The target was a pyridoxamine 5'-phosphate oxidase N-terminal domain-containing protein from Eubacteriales.

Target sequence: MAKITSEMREFVKREHCLVATADQDGCPNLAVKGSTMVIDEETLAFGELRSGKTYHNIIKNPLVLMVAANLYKRTGYRFLGEAKLITEGILADRFAEMFATMGNPHPLAVVQVKVKEIFDLRGKRLE

Starting nanobody, numbered sequentially along its chain: DVQLVESGGGLVQPGGSLRLSCAASESISDFFFTAWYRQGPGEQRELVAVIAPKDNTKYADSVKGRFTISRDNAKNMVYLLMSNLRPEDTAVYYCNRGGRDPWGQGTQVTVSS

The two are predicted to dock like this:
Amino acid sequence: MAKITSEMREFVKREHCLVATADQDGCPNLAVKGSTMVIDEETLAFGELRSGKTYHNIIKNPLVLMVAANLYKRTGYRFLGEAKLITEGILADRFAEMFATMGNPHPLAVVQVKVKEIFDLRGKRLE
Amino acid sequence: DVQLVESGGGLVQPGGSLRLSCAASESISDFFFTAWYRQGPGEQRELVAVIAPKDNTKYADSVKGRFTISRDNAKNMVYLLMSNLRPEDTAVYYCNRGGRDPWGQGTQVTVSS
């Protein structure tokens, strides 16, 4: 089981994240998710505003790859994990509060990603 | 729960500056945003500024260009730098996560000649 370190948590707080998903046929999608954060030692989450490609891919194929990177320093992390769509409960409420405070629409869902493996940008396994 | 304690208020002249501080009792890495609110005499509490992940910020129209929210995660601190203060900025200022209970004691800012 992969554990998200404090260093990784601070990096994710600073850097924007990309989320890779795929449909059942393996057709990929890549999206920027600006609300991505670490919520515990094994879990990342982000708010999803729309019923778009990321949302529909996750319904059919929950395997996701999340990347946080600083391209100028060529540092970062890849988080391979499984996604769940959360529409109620404490986590959903907190994301809704954040989105509302920032002037964004209520999220359609929170995507909760349980991390399975962690790599650096070169693909070296870290966790 | 993380406790948030406000400080840095005081009496200043119009056009002056203050920096408010919001201290967390422990690391606030688990939570998404911190916001400053204010409540003037006989008024409801209103949002002033917010800082969210990736240092995304938003400001009430009444303070844009004059106030700056920032944070220092190493010190578990969020700041509100207030510049070009006006009498209508007089209020008790609170920091909070989510605009909900519990609220701190706040810090009084009084802008008067």
């Amino acid at each position: 089981m992969a554990k998200i370190t404090s260093e990784m948590r601070e990096f994710v707080k600073r850097e924007h994240c990309l989320v890779a998903t795929a449909d059942q046929d393996g057709c990929p999608n890549l999206a920027v998710k600006g609300s991505t954060m670490v919520i515990d030692e094994e879990t990342l989450a982000f708010g999803e505003l729309r019923s778009g490609k990321t949302y529909h891919n996750i319904i059919k194929n929950p395997l996701v790859l999340m990347v946080a990177a600083n391209l100028y320093k060529r540092t970062g992390y890849r988080f391979l994990g499984e996604a769940k769509l959360i529409t109620e409960g404490i986590l959903a409420d907190r994301f809704a509060e954040m989105f509302a405070t920032m002037g964004n629409p209520h999220p359609l869902a929170v995507v909760q990603v349980k991390v399975k493996e962690i790599f650096d940008l070169r693909g070296k396994r870290l966790e | 729960d993380v406790q948030l304690v406000e400080s840095g208020g005081g009496l200043v002249q119009p056009g002056g500056s203050l920096r408010l501080s919001c201290a967390a009792s422990e690391s606030i890495s688990d939570f998404f945003f911190t916001a400053w609110y204010r409540q003037g005499p006989g008024e409801q509490r209103e949002l002033v500024a917010v800082i969210a992940p990736k240092d995304n910020t938003k400001y009430a129209d009444s303070v844009k260009g004059r106030f700056t929210i920032s944070r220092d995660n190493a010190k578990n601190m969020v700041y509100l730098l207030m510049s070009n203060l006006r009498p209508e900025d007089t209020a008790v200022y609170y920091c909070n996560r989510g605009g909900r209970d519990p609220w701190g004691q706040g810090t009084q800012v009084t802008v008067s000649s």

None of these binders was made or assayed, so every structure and binding effect described is a computed prediction.

The first mutant, K54R in the nanobody's CDR2, had reduced predicted binding. K54 had hydrogen-bonded to the target backbone at V12, E15 and T36, while its own backbone bonded to that of target K13. Arginine kept the positive charge but gave no reliable pose, perhaps because its broad guanidinium group fitted poorly where lysine's compact amine had sat. The starting design remained the baseline.

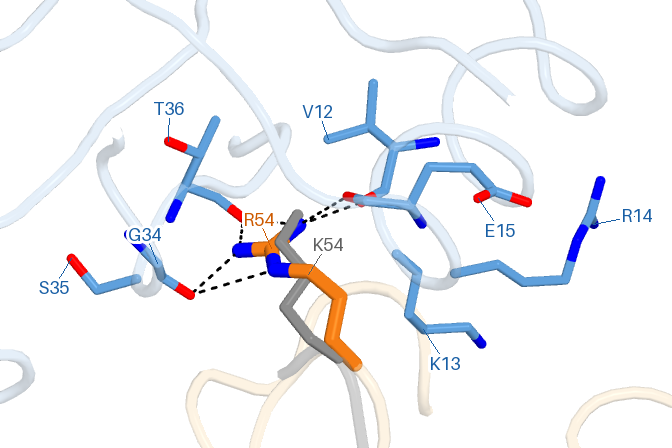
K54R near target V12, K13, E15 and T36, with the old side chain gray, the new one orange and target residues blue. In every panel, a dashed line is a polar contact in that particular model; the discussion ignores those that don't recur across predictions.

G98D, in CDR3, was predicted to boost binding greatly and became the baseline. Local contacts did not explain this, since glycine and aspartate alike only grazed target E97. Elsewhere, binder S29 gained a hydrogen bond to target E10, and binder S29 and F31 gained backbone hydrogen bonds to target K13, while binder R100 lost its salt bridge with target E97. The benefit may have come indirectly, through a shift in how the nanobody sat.

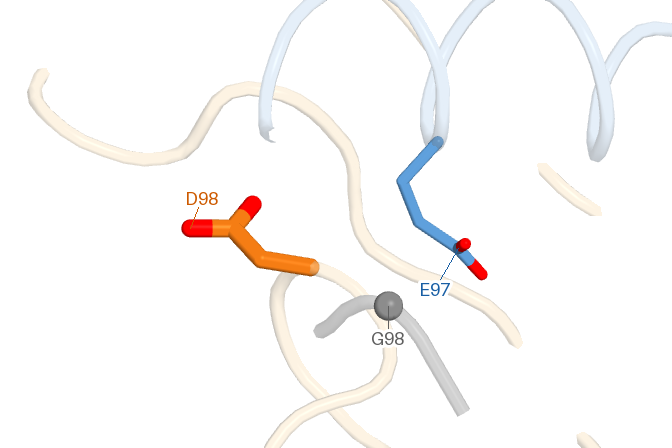
G98D beside target E97.

With S29Y in CDR1, the predicted effect was negative. Serine's hydrogen bonds to target E10 and K13 gave way to tyrosine packing against target R9. Binder N73 also lost its hydrogen bond to E10, and binder F32 its contact with target L91. The larger ring may have nudged the loop off this helix, and the baseline kept serine.

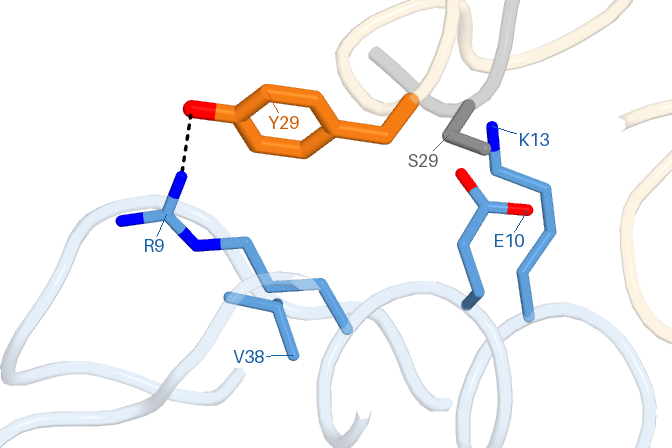
S29Y with target R9, E10 and K13.

The CDR2 double mutant A52M and P53Y was expected to be a much weaker binder and was discarded. Both original residues had rested on target M98, with A52 also reaching target M102, but the mutant could not be placed with confidence. Crowding from the added bulk was plausible, although neither mutation could be blamed individually.

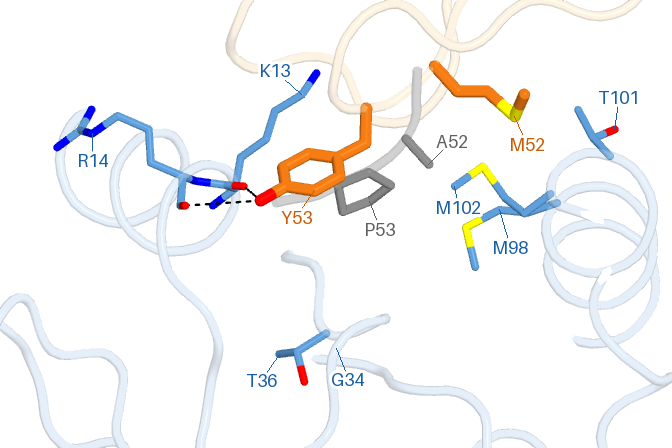
A52M and P53Y near target K13, T36, M98 and M102.

F33Q, in CDR1, sharply reduced predicted binding. The phenylalanine had lain against E97, M98 and T101 on a target helix, and with glutamine no dependable pose emerged. A flexible, polar amide was probably a poor substitute for a flat, nonpolar ring there.

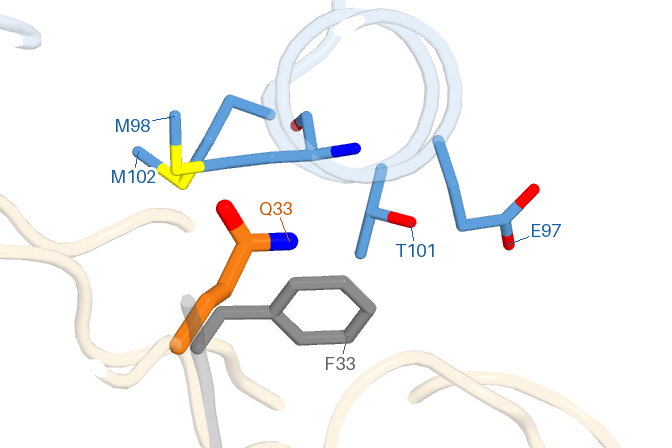
F33Q laid onto the earlier design's pose, with target E97, M98, T101 and M102.

Combining S29E and F32S in CDR1 had a strongly negative predicted effect. The binding mode became uncertain, and either mutation could have been responsible. Glutamate put a negative charge where serine had hydrogen-bonded to the acidic target E10. Serine at position 32 removed a ring that had nestled among target M37, L91, R94, F95 and M98, a largely hydrophobic patch.

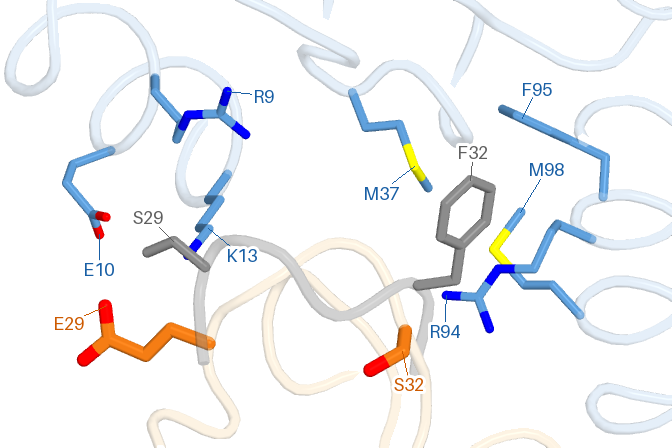
S29E and F32S with target E10, K13, M37, R94, F95 and M98.

P53A was predicted to diminish binding and was not kept. Proline had packed against target M98, whereas alanine only brushed target K13, G34 and T36. Contacts between binder F32 and target L91, and between binder K58 and target G103, also disappeared. A lone methyl group seemed too small to fill this spot.

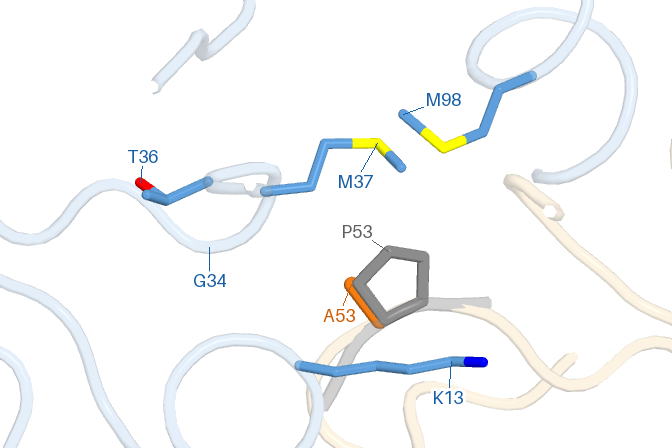
P53A among target K13, G34, T36 and M98.

The F32P mutant was expected to bind far more weakly. It removed the ring from the hydrophobic patch around target M37, F95 and M98, this time with no accompanying mutation, and yielded no credible pose. Lost packing was a likely cause, though proline could also have distorted CDR1.

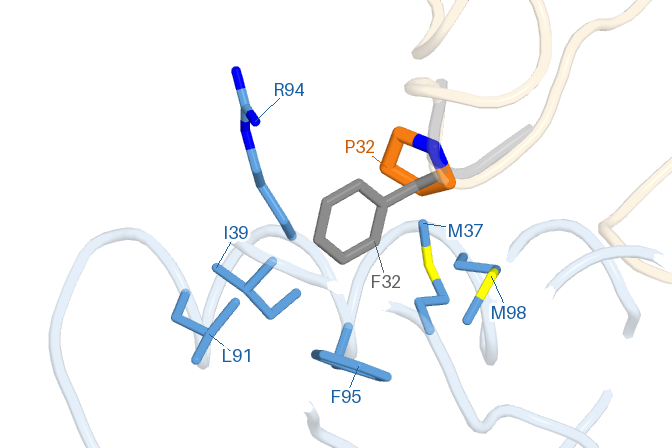
F32P laid onto the earlier design's pose, with target M37, L91, R94, F95 and M98.

For F33L, predicted binding was greatly reduced. Leucine preserved the nonpolar character of the ring that had covered target E97, M98 and T101, yet the complex could not be modelled reliably. Hydrophobicity alone was apparently not enough.

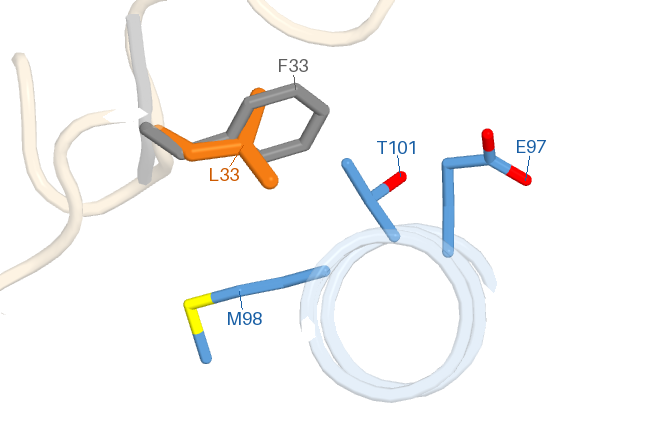
F33L facing target E97, M98 and T101.

R100A, in CDR3, was predicted to diminish binding severely. The binder's arginine had sat close to target R94, so removing it might have relieved repulsion between like charges. Instead, the mutant had no well-defined pose. The contacts did not explain the loss, and the baseline retained R100.

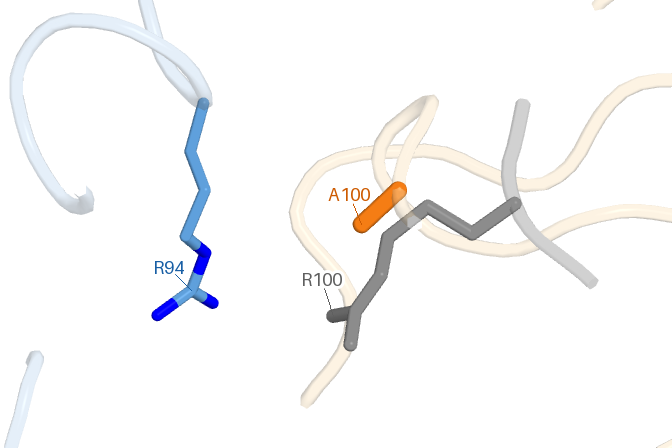
R100A near target R94.

Together, N56Y and K58R in CDR2 improved predicted binding, and both entered the baseline. N56 had only skimmed target G34 and M102, whereas tyrosine packed against target H16 and G34. R58 kept lysine's contacts with target M102 and G103 and added a hydrogen bond to the backbone of target T101. The ring's wider surface and arginine's extra donors could each have helped, but their contributions were not separated.

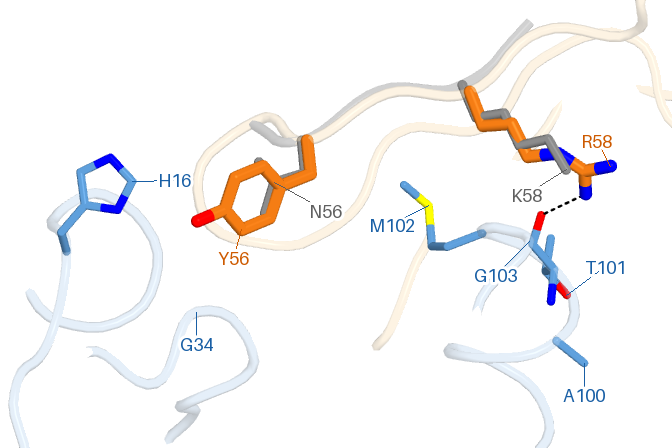
N56Y and K58R with target H16, G34, T101, M102 and G103.

On this baseline, F33I was expected to be a far weaker binder. The ring's packing against target E97, M98 and T101 was replaced by no trustworthy arrangement. Isoleucine, like leucine, was nonpolar but branched, which again suggested that shape mattered.

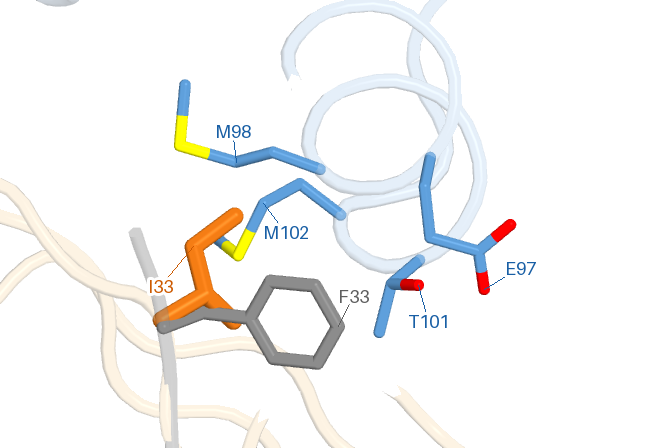
F33I laid onto the earlier design's pose, with target E97, M98, T101 and M102.

The predicted effect of K54H with Y56S was strongly negative, and both were dropped. K54 had been hydrogen-bonding to the target backbone at V12 and T36, and Y56 had covered target H16 and G34. Histidine was shorter than lysine and usually uncharged, while serine lacked the ring. Either change might have accounted for the failure to find a convincing pose.

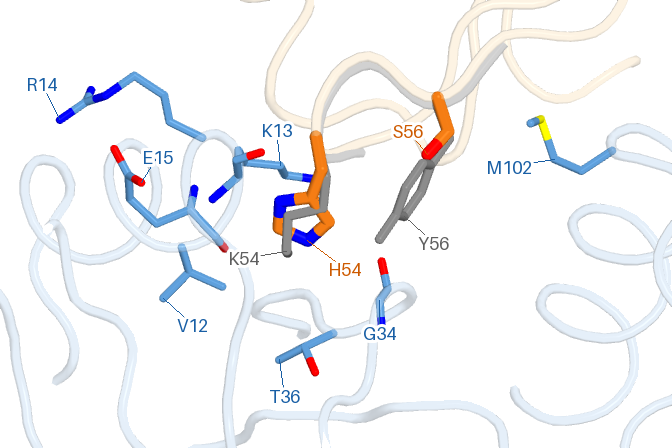
K54H and Y56S near target V12, K13, E15, G34 and T36.

F33R also lowered predicted binding steeply. Arginine could in principle have paired with target E97, but no reliable pose was found. Its charged, flexible side chain presumably could not reproduce the ring's packing on target M98 and T101.

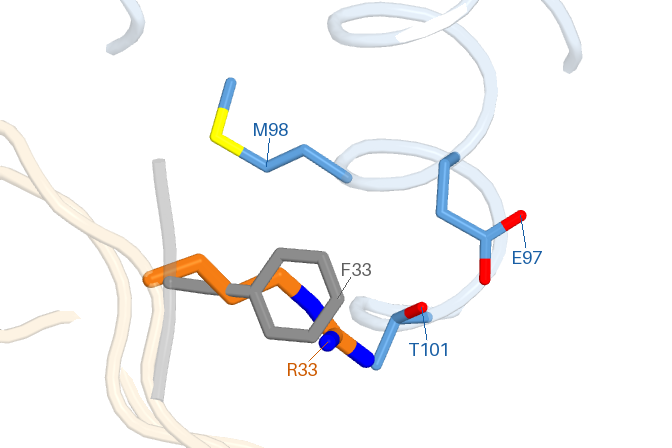
F33R laid onto the earlier design's pose, with target E97, M98 and T101.

F33L, repeated on the baseline carrying N56Y and K58R, was again predicted to diminish binding greatly. The pose was once more uncertain, so the added CDR2 contacts did not appear to compensate for taking the ring off target E97, M98 and T101.

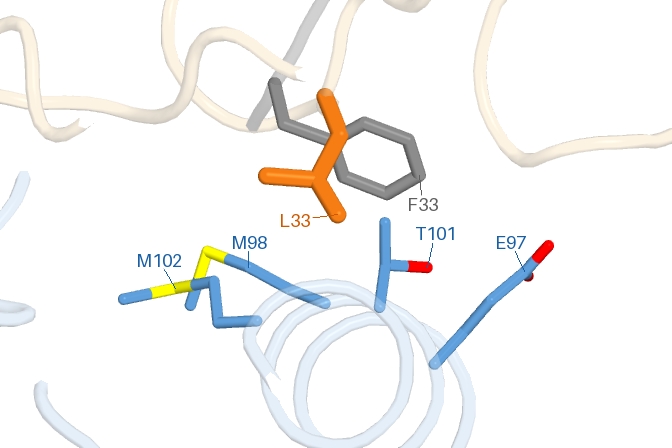
F33L with target E97, M98, T101 and M102.

P53Q was expected to be a stronger binder and became the baseline. Proline by then made only glancing contact with target K13 and M98, whereas glutamine packed against target K13 and M37. Binder S29 also gained packing on K13, and binder D30 a backbone hydrogen bond to target R94. Glutamine seemed to offer the reach that alanine lacked, with less bulk than the tyrosine tried alongside A52M.

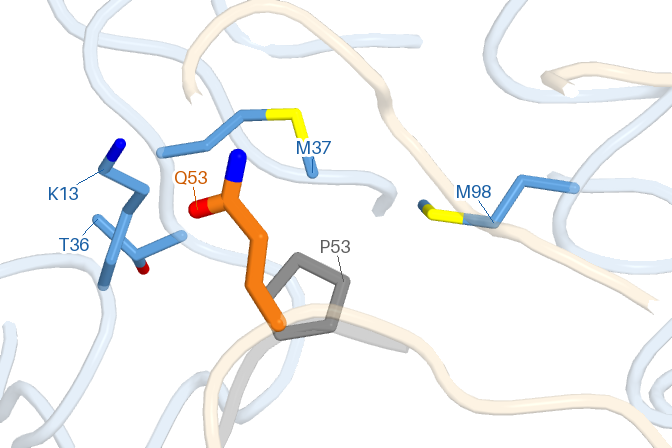
P53Q among target K13, T36, M37 and M98.

The best design overall carried P53Q, N56Y, K58R and G98D, and its predicted binding was far better than that of the starting nanobody.

Final sequence: DVQLVESGGGLVQPGGSLRLSCAASESISDFFFTAWYRQGPGEQRELVAVIAQKDYTRYADSVKGRFTISRDNAKNMVYLLMSNLRPEDTAVYYCNRDGRDPWGQGTQVTVSS

Its interface was modelled with confidence. Binder Y56 hydrogen-bonded to target H16, and binder D98 formed a salt bridge with target R94, neither of which had appeared when those mutations were introduced.

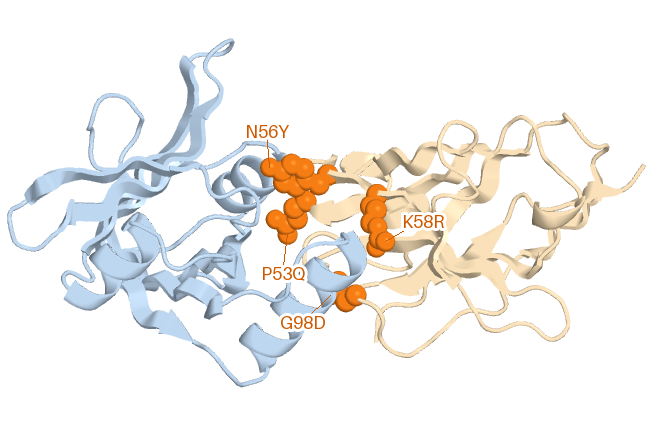
The whole final complex, with the target pale blue, the binder pale orange and side chains that differ from the start as orange spheres.

The predictions favored a binder built around the CDR1 phenylalanines, with F32 in the hydrophobic patch at target M37, I39, F95 and M98, and F33 against target E97, M98 and T101. In CDR2 they favored lysine at 54 to bond with the target backbone, and a slender glutamine at 53 to reach target K13 and M37. As a pair, they also favored an aromatic Y56 by target H16 and a hydrogen-bonding R58 by target T101. A small serine suited binder position 29, and CDR3 did best with an acidic D98 near target R94 and with R100 retained.

The predictions argued against polar, charged or branched replacements for binder F33, proline at 32, tyrosine at 29, alanine at 53 or 100, and enlarging 52 and 53 together. Even the conservative-looking K54R and F33L were disfavored, suggesting that this target required the shape of those side chains as well as their charge or hydrophobicity.